# Nanobody swaps against an AlpA family phage regulatory protein

The target is an AlpA family phage regulatory protein from the Alteromonas/Salinimonas group.

Target sequence: MQSSISILKQCEVLEITRQSSTTLWRQVKAGTFSPPIQIGAKATGYIKDEVNAVLTARSIGMPEKELKALVKKLVAQRKERANRLLETIAA

Starting nanobody, numbered sequentially along the chain: QVQLQESGGGLVQAGGSLRLSCAASGNTSRILIMGWYRQAPGKERELVASIFVFGATNYADSVKGRFTISRDNAKNTVYLQMNSLKPEDTAVYYCAASLGFIDYGQLSRPSKWDYWGQGTQVTVSS

Predicted structure:
């Protein structure tokens, strides 16, 4: 089973979460939602697995402090995941 | 449009078990949360259990340890296994679904759910 990184557009995240763009922006700034990545000159997107992780945590009522820690871990894992993929391709 | 059809209700003696099913049809790929509510005579509809698309579950305190919600993605069906039934569990049980996210603290608000089944009666005799 191959694994790939799926990207959601902001509009897809807003539809899924039923939130305004202002609310999503505030959550990202507060560290309670995974931040977007740059996918083009004028385009950003969200890593689907990270969005799913945040929503899973919220669905069970994870306290805000723990949710912030989860988000920090997700962001830190971006570089590690990329390095693993590059090592696999180079091998 | 999503359609929900409950089945599996009936009459059972206290201490017995029943398994409720909720089959979803229509545009089911966008369902994020499914759940079960119940409404006893003279009472408001209350959340029994919910299941998030990625497997996280929630239960009312009154059913924890006795009821289990599960999902069969291949059949687009959600189940409620009800063990150790009590007369207090007597109610009409409703399946519900939402296409959008519902935060943990909002799961018990019926207005947050997009689609509802017609309900199935569960009667537990003493």
């Amino acid at each position: 089973m191959q694994s790939s990184i799926s990207i959601l557009k902001q509009c897809e995240v807003l539809e899924i979460t039923r939130q305004s763009s202002t609310t999503l922006w505030r959550q990202v700034k507060a560290g309670t939602f995974s931040p977007p990545i740059q996918i083009g000159a004028k385009a950003t997107g969200y890593i689907k697995d990270e969005v799913n992780a945040v929503l899973t945590a919220r669905s069970i009522g994870m306290p805000e402090k723990e949710l912030k820690a989860l988000v920090k871990k997700l962001v830190a894992q971006r570089k590690e995941r990329a390095n693993r993929l590059l090592e696999t391709i180079a091998a | 449009q999503v359609q929900l059809q409950e089945s599996g209700g009936g009459l059972v003696q206290a201490g017995g078990s029943l398994r409720l099913s909720c089959a979803a049809s229509g545009n089911t790929s966008r369902i994020l949360i499914m759940g079960w509510y119940r409404q006893a005579p003279g009472k408001e509809r209350e959340l029994v259990a919910s299941i998030f698309v990625f497997g996280a579950t929630n239960y009312a305190d009154s059913v924890k340890g006795r009821f289990t919600i599960s999902r069969d993605n291949a059949k687009n069906t959600v189940y409620l296994q009800m063990n150790s039934l009590k007369p207090e569990d007597t109610a009409v049980y409703y399946c519900a679904a939402s296409l959008g996210f519902i935060d943990y603290g909002q799961l018990s608000r019926p207005s947050k759910w997009d689609y509802w089944g017609q309900g199935t009666q569960v009667t537990v005799s003493s």

All structures and binding outcomes here are computed predictions, and none was measured.

## CDR3 and its neighbours

Q: Round 1 puts phenylalanine in place of the binder's Leu107, which only grazes target Ser59. Is complex formation predicted to be favoured or disfavoured?

A: Strongly disfavoured, so the starting design remains the parent sequence. No reliable binding arrangement emerges, which so faint an original contact does not explain.

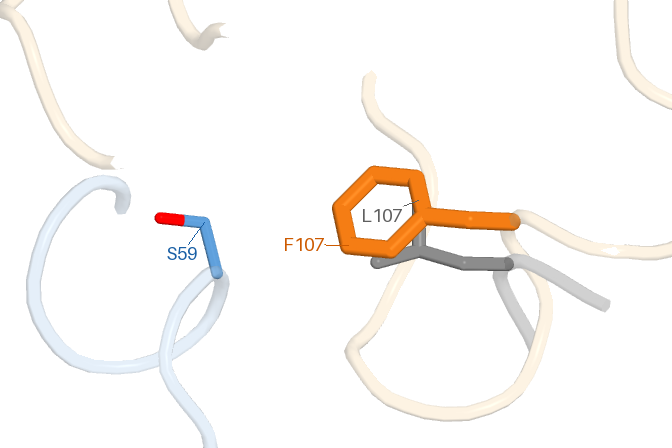
Phenylalanine in place of Leu107 near target Ser59, with the old side chain gray, the new one orange and the target blue. Here and below, any dashes link polar atoms that lie close in one sampled model; a bond that most other predictions lack is treated as absent in the text.

Q: Round 2 puts alanine in place of Gly100, which brushes target Ile16 and Arg18, and proline in place of Gly105, which has no lasting target contact. Does this cost any predicted binding?

A: No, it gains binding, and both swaps enter the parent sequence. Ala100 rests against target Arg18, while binder Phe101 loses contact with target Thr17. Replacing two flexible glycines may steady the loop, but neither swap can be credited alone.

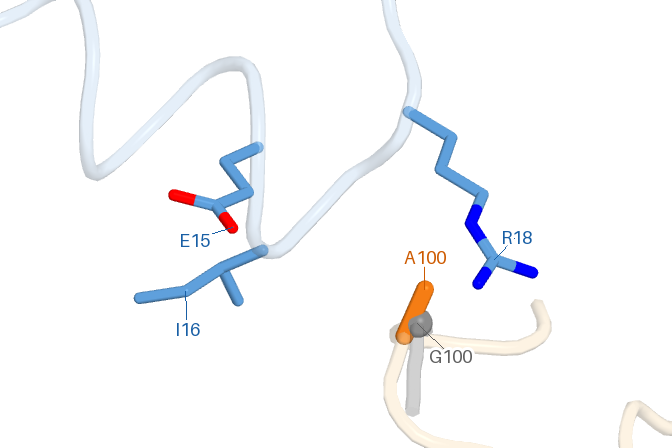
Alanine in place of Gly100, with target Glu15, Ile16 and Arg18.

Q: Binder Tyr104 lies against target Ser59, Ile60 and Gly61 and shares a backbone hydrogen bond with target Arg58. Is predicted binding lost in round 3, with glycine in its place?

A: Yes, it declines. The backbone bond survives, but the ring's packing disappears, and binder Phe52 loses target Leu55 and Thr56. The ring probably helps seat the wider interface.

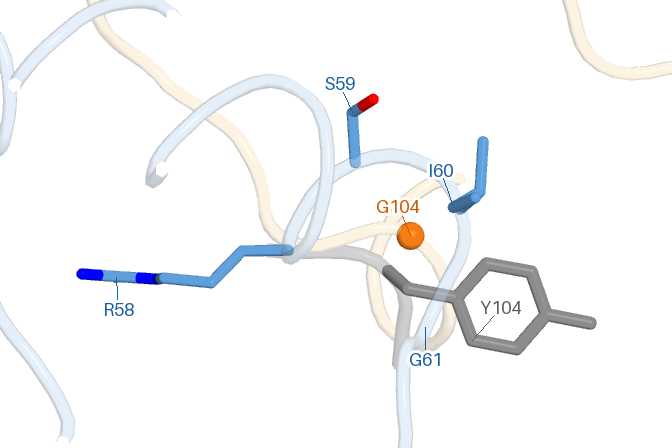
Glycine in place of Tyr104, with target Arg58, Ser59, Ile60 and Gly61.

Q: Round 4 puts isoleucine in place of Asp103, which forms a salt bridge with target Arg58. Is the modelled complex favoured or disfavoured?

A: Heavily disfavoured. The nanobody cannot be placed with confidence, plausibly because an uncharged, greasy side chain cannot supply the arginine's counter-charge.

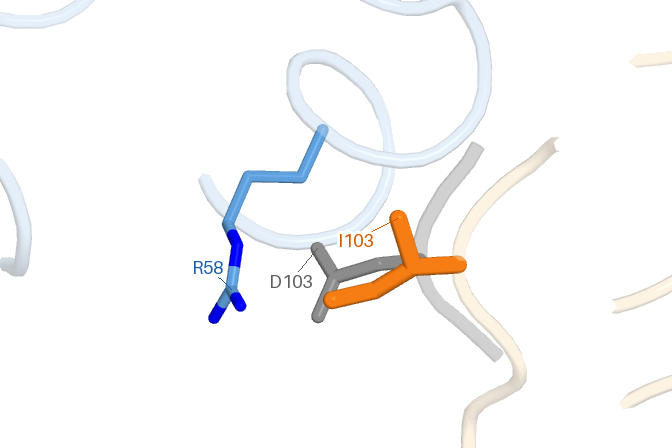
Isoleucine in place of Asp103, with target Arg58.

Q: Binder Phe101 nestles against target Leu55, Arg58 and Ser59, and its backbone hydrogen-bonds to that of target Ile16. Does tyrosine in its place cost any predicted binding in round 5?

A: Yes, a great deal. No dependable pose is found. Tyrosine adds only a hydroxyl, so burying a polar group here may be costly, though that is a tentative reading.

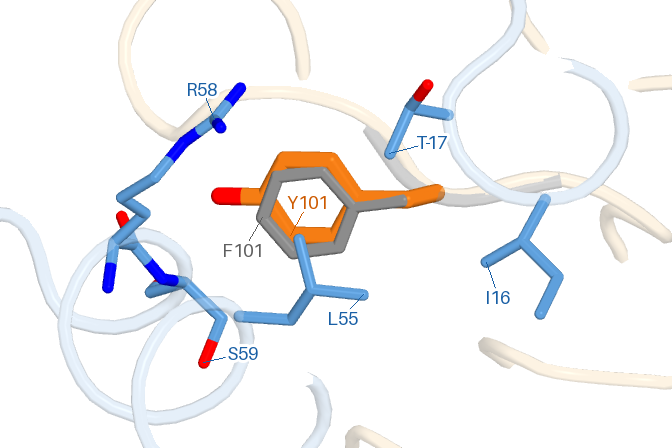
Tyrosine in place of Phe101, with target Ile16, Thr17, Leu55, Arg58 and Ser59.

Q: Round 6 puts tyrosine in place of Phe52, a CDR2 residue touching target Leu55, Thr56 and Ser59. Is modelled binding lost?

A: Yes, it drops. Of those target contacts, only Ser59 remains. The hydroxyl may shift the ring away from the nonpolar parts of the other two residues.

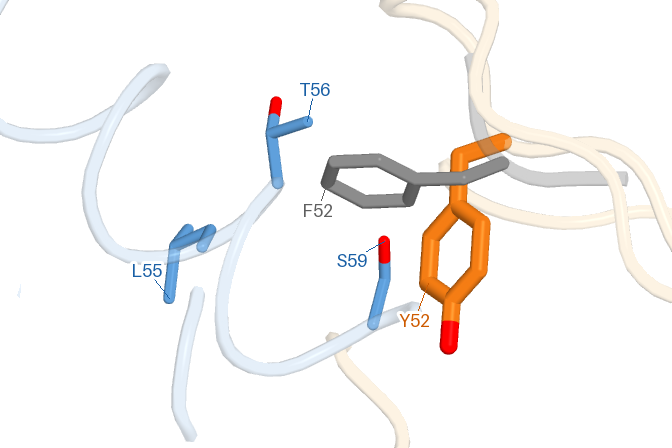
Tyrosine in place of Phe52, with target Leu55, Thr56 and Ser59.

## Opposite the target's arginines

Q: Round 7 puts alanine in place of Asp114, the salt-bridge partner of target Arg18. Is complex formation expected to be favoured or disfavoured?

A: Strongly disfavoured. Alanine makes no consistent contact with the target, and the missing charge pair is the likely cause.

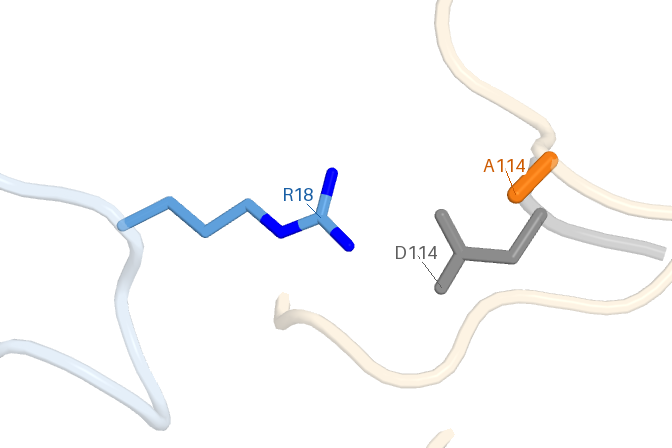
Alanine in place of Asp114, with target Arg18.

Q: Round 8 puts tryptophan in place of Asp103, which pairs with target Arg58. Is there a cost in computed binding?

A: Yes, a large one. No convincing complex emerges. Tryptophan can stack against arginine in other settings, but here a bulky ring appears to be no substitute for a negative charge.

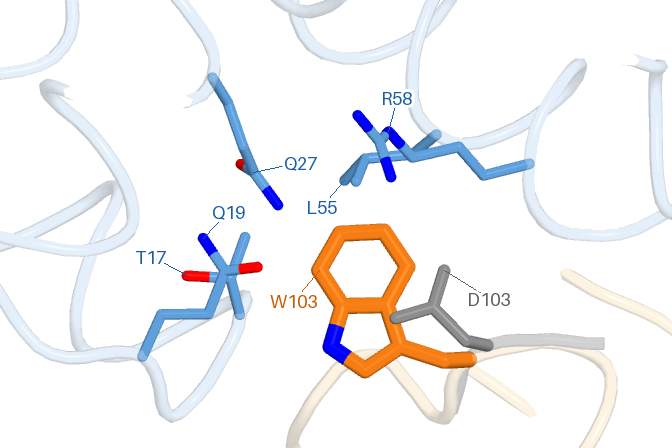
Tryptophan in place of Asp103, with target Thr17, Gln19, Gln27, Leu55 and Arg58.

## CDR1 and the adjoining loops

Q: Round 9 puts valine in place of Ile33, which has no regular contact with the target. Is predicted binding lost?

A: No, it is gained, and Val33 joins the parent sequence. Valine makes no regular contact either, but the binder's CDR2 rings change partners. Phe54 leaves target Asn52 for target Leu55, Thr56 and Ser59, while Phe52 gives up target Leu55 and Thr56. The smaller side chain may act indirectly, letting those rings settle differently.

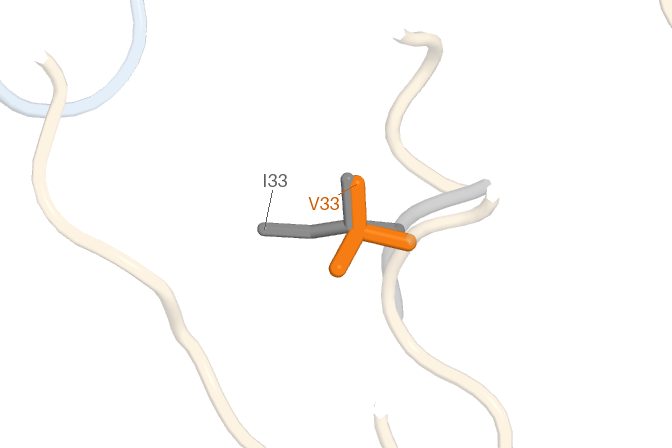
Valine in place of Ile33, with no target residue near enough to be drawn.

Q: Round 10 puts methionine in place of Arg30, which forms a salt bridge with target Glu15, and tyrosine in place of Phe52, now touching only target Ser59. Does the prediction favour or disfavour the complex?

A: It strongly disfavours it. Met30 has no lasting contact, while Tyr52 keeps target Ser59. The broken salt bridge is a likely contributor, but this tyrosine also hurt an earlier parent sequence, so the blame cannot be apportioned.

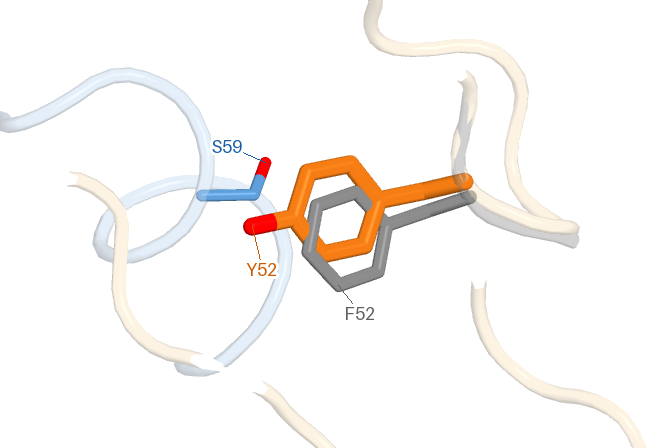
Tyrosine in place of Phe52, with target Ser59.

Q: Round 11 puts alanine in place of Leu32, which leans on target Ile16. Does that cost any modelled binding?

A: Yes, binding is lost. Alanine has no steady hold on the target, probably because its methyl group is too short to reach the hydrophobic isoleucine.

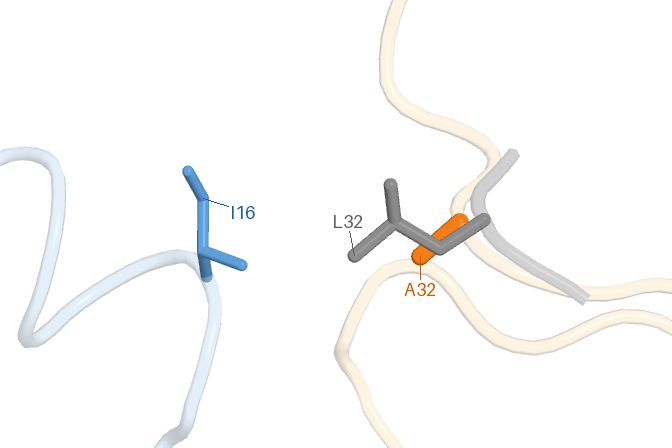
Alanine in place of Leu32, with target Ile16.

Q: Round 12 puts glutamate in place of both Leu32, which touches target Ile16, and Ala100, which touches target Arg18. Is binding expected to be lost?

A: Yes, it falls sharply. The nanobody has no trustworthy placement. A charge beside the target's isoleucine could be unfavourable, as could crowding near its arginine, but the two swaps are not tested separately.

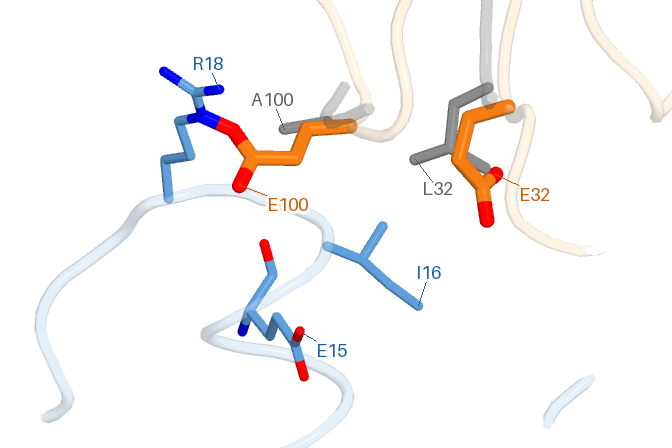
Glutamate in place of both Leu32 and Ala100, with target Glu15, Ile16 and Arg18.

## Along CDR3

Q: Round 13 puts serine in place of Tyr104, whose ring covers target Ser59, Ile60 and Gly61. Is the computed complex favoured or disfavoured?

A: Strongly disfavoured. Serine reaches only target Ser59. Together with the glycine result, this suggests that the position needs a side chain large enough to span all three residues, which a hydroxyl alone cannot do.

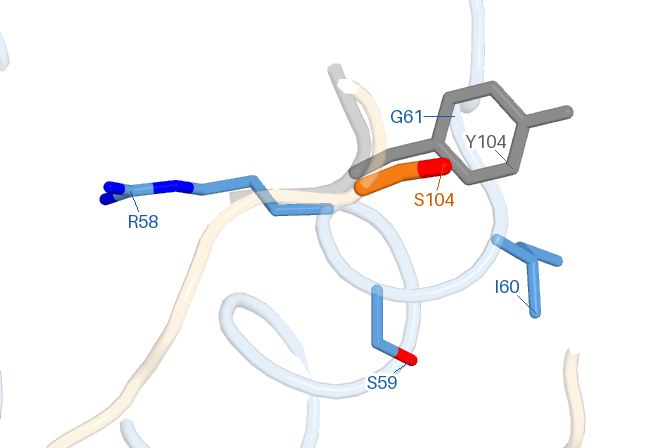
Serine in place of Tyr104, with target Arg58, Ser59, Ile60 and Gly61.

Q: Round 14 puts glutamate in place of Asp103, the partner of target Arg58. Does this cost anything in predicted binding?

A: Yes, binding weakens, though less than with isoleucine or tryptophan. The salt bridge persists, while binder Phe54 trades target Ser59 for target Asn52. The extra methylene may nudge the interface out of position, so length seems to matter along with charge.

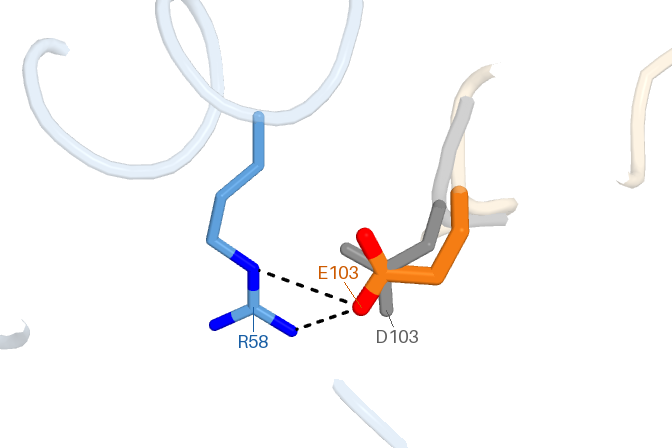
Glutamate in place of Asp103, with target Arg58.

Q: Round 15 puts aspartate in place of Ser98, which is only just in contact with target Arg18. Is computed binding lost?

A: Yes, it declines steeply. No reliable pose is available to show why. The target's arginine already pairs with binder Asp114, so a second acid nearby might disturb that pairing or the loop's shape.

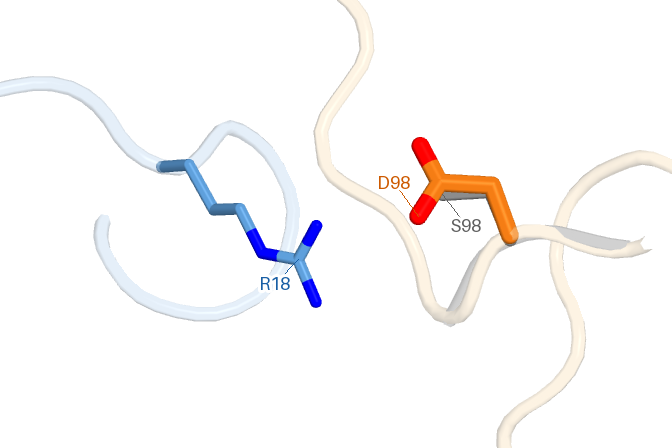
Aspartate in place of Ser98 near target Arg18, with the variant laid onto the parent sequence's pose.

## Around target Ile16

Q: Round 16 puts tyrosine in place of Leu32, which sits against target Ile16. Is complex formation predicted to be favoured or disfavoured?

A: Favoured, and Tyr32 enters the parent sequence. It touches the same isoleucine, so no new partner explains the gain. A broad ring may cover that hydrophobic side chain better, in keeping with the loss seen for alanine.

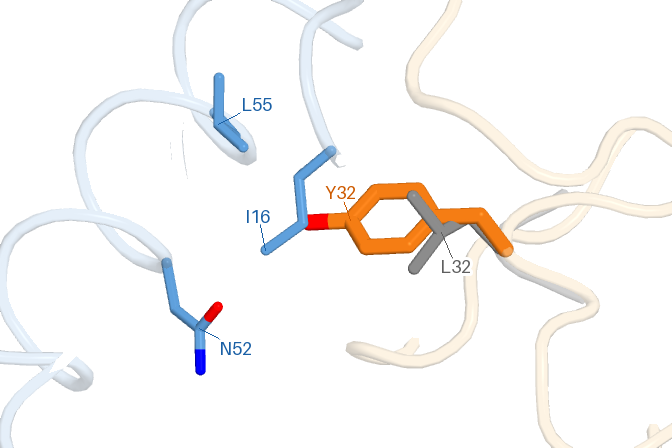
Tyrosine in place of Leu32, with target Ile16, Asn52 and Leu55.

Q: Round 17 puts serine in place of Tyr32, which touches target Ile16, and tyrosine in place of Phe101, which shares a backbone hydrogen bond with that isoleucine and lies against it and target Leu55, Arg58 and Ser59. Is there a cost in predicted binding?

A: Yes, a heavy one. Ser32 makes no lasting contact, and binder Phe54 loses target Ser59. Tyr101 keeps the old ring's contacts and adds hydrogen bonds to the backbone of target Leu55 and Ser59. Those bonds apparently fail to repay the lost packing or the burial of a hydroxyl. Either swap could contribute, as rounds 5 and 11 suggest.

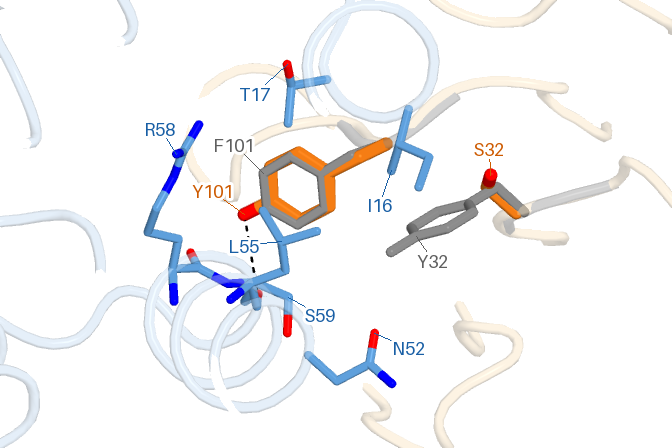
Serine in place of Tyr32 and tyrosine in place of Phe101, with target Ile16, Thr17, Asn52, Leu55, Arg58 and Ser59.

## The whole interface

The best design comes from round 16 and is predicted to bind far better than the starting nanobody, in a confidently modelled complex. It carries tyrosine in place of Leu32, valine in place of Ile33, alanine in place of Gly100 and proline in place of Gly105.

Final sequence: QVQLQESGGGLVQAGGSLRLSCAASGNTSRIYVMGWYRQAPGKERELVASIFVFGATNYADSVKGRFTISRDNAKNTVYLQMNSLKPEDTAVYYCAASLAFIDYPQLSRPSKWDYWGQGTQVTVSS

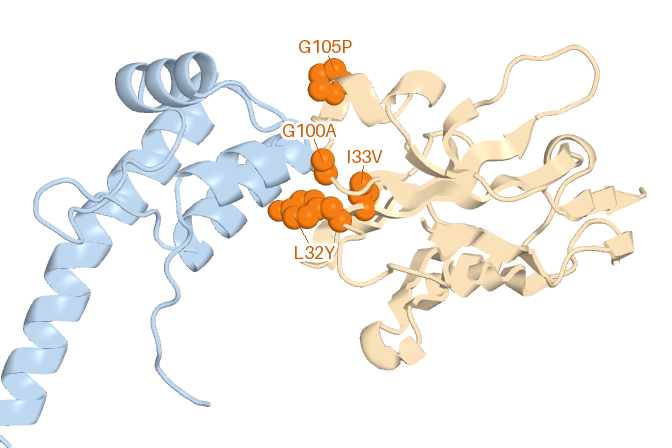
The whole final complex, with the target pale blue, the binder pale orange and the side chains that differ from the start as orange spheres.

The predictions favour a binder that matches the target's charges. Binder Asp103 pairs with target Arg58, where the shorter acid does best, and binder Asp114 pairs with target Arg18. Binder Arg30 meets target Glu15, although its contribution is not isolated.

They also favour aromatic rings over the target's helical surface. On the binder, Tyr32 covers target Ile16, Phe101 reaches from that isoleucine to target Leu55, Arg58 and Ser59, and Tyr104 spans target Ser59 to Gly61. The last two also form backbone hydrogen bonds. In CDR2, Phe54 lies on target Leu55, Thr56 and Ser59, while Phe52 touches that serine and Asn58 hydrogen-bonds to its backbone. Binder Val33 and the combination of Ala100 and Pro105 are favoured too, perhaps because they shape the loops.

On these predictions, the binder changes to avoid are removing either paired aspartate, shrinking position 32 or 104, and adding a hydroxyl to Phe52 or Phe101. The same holds for phenylalanine at 107, aspartate at 98 and glutamates at 32 and 100 together: a nearby target arginine is not reason enough to add an acid.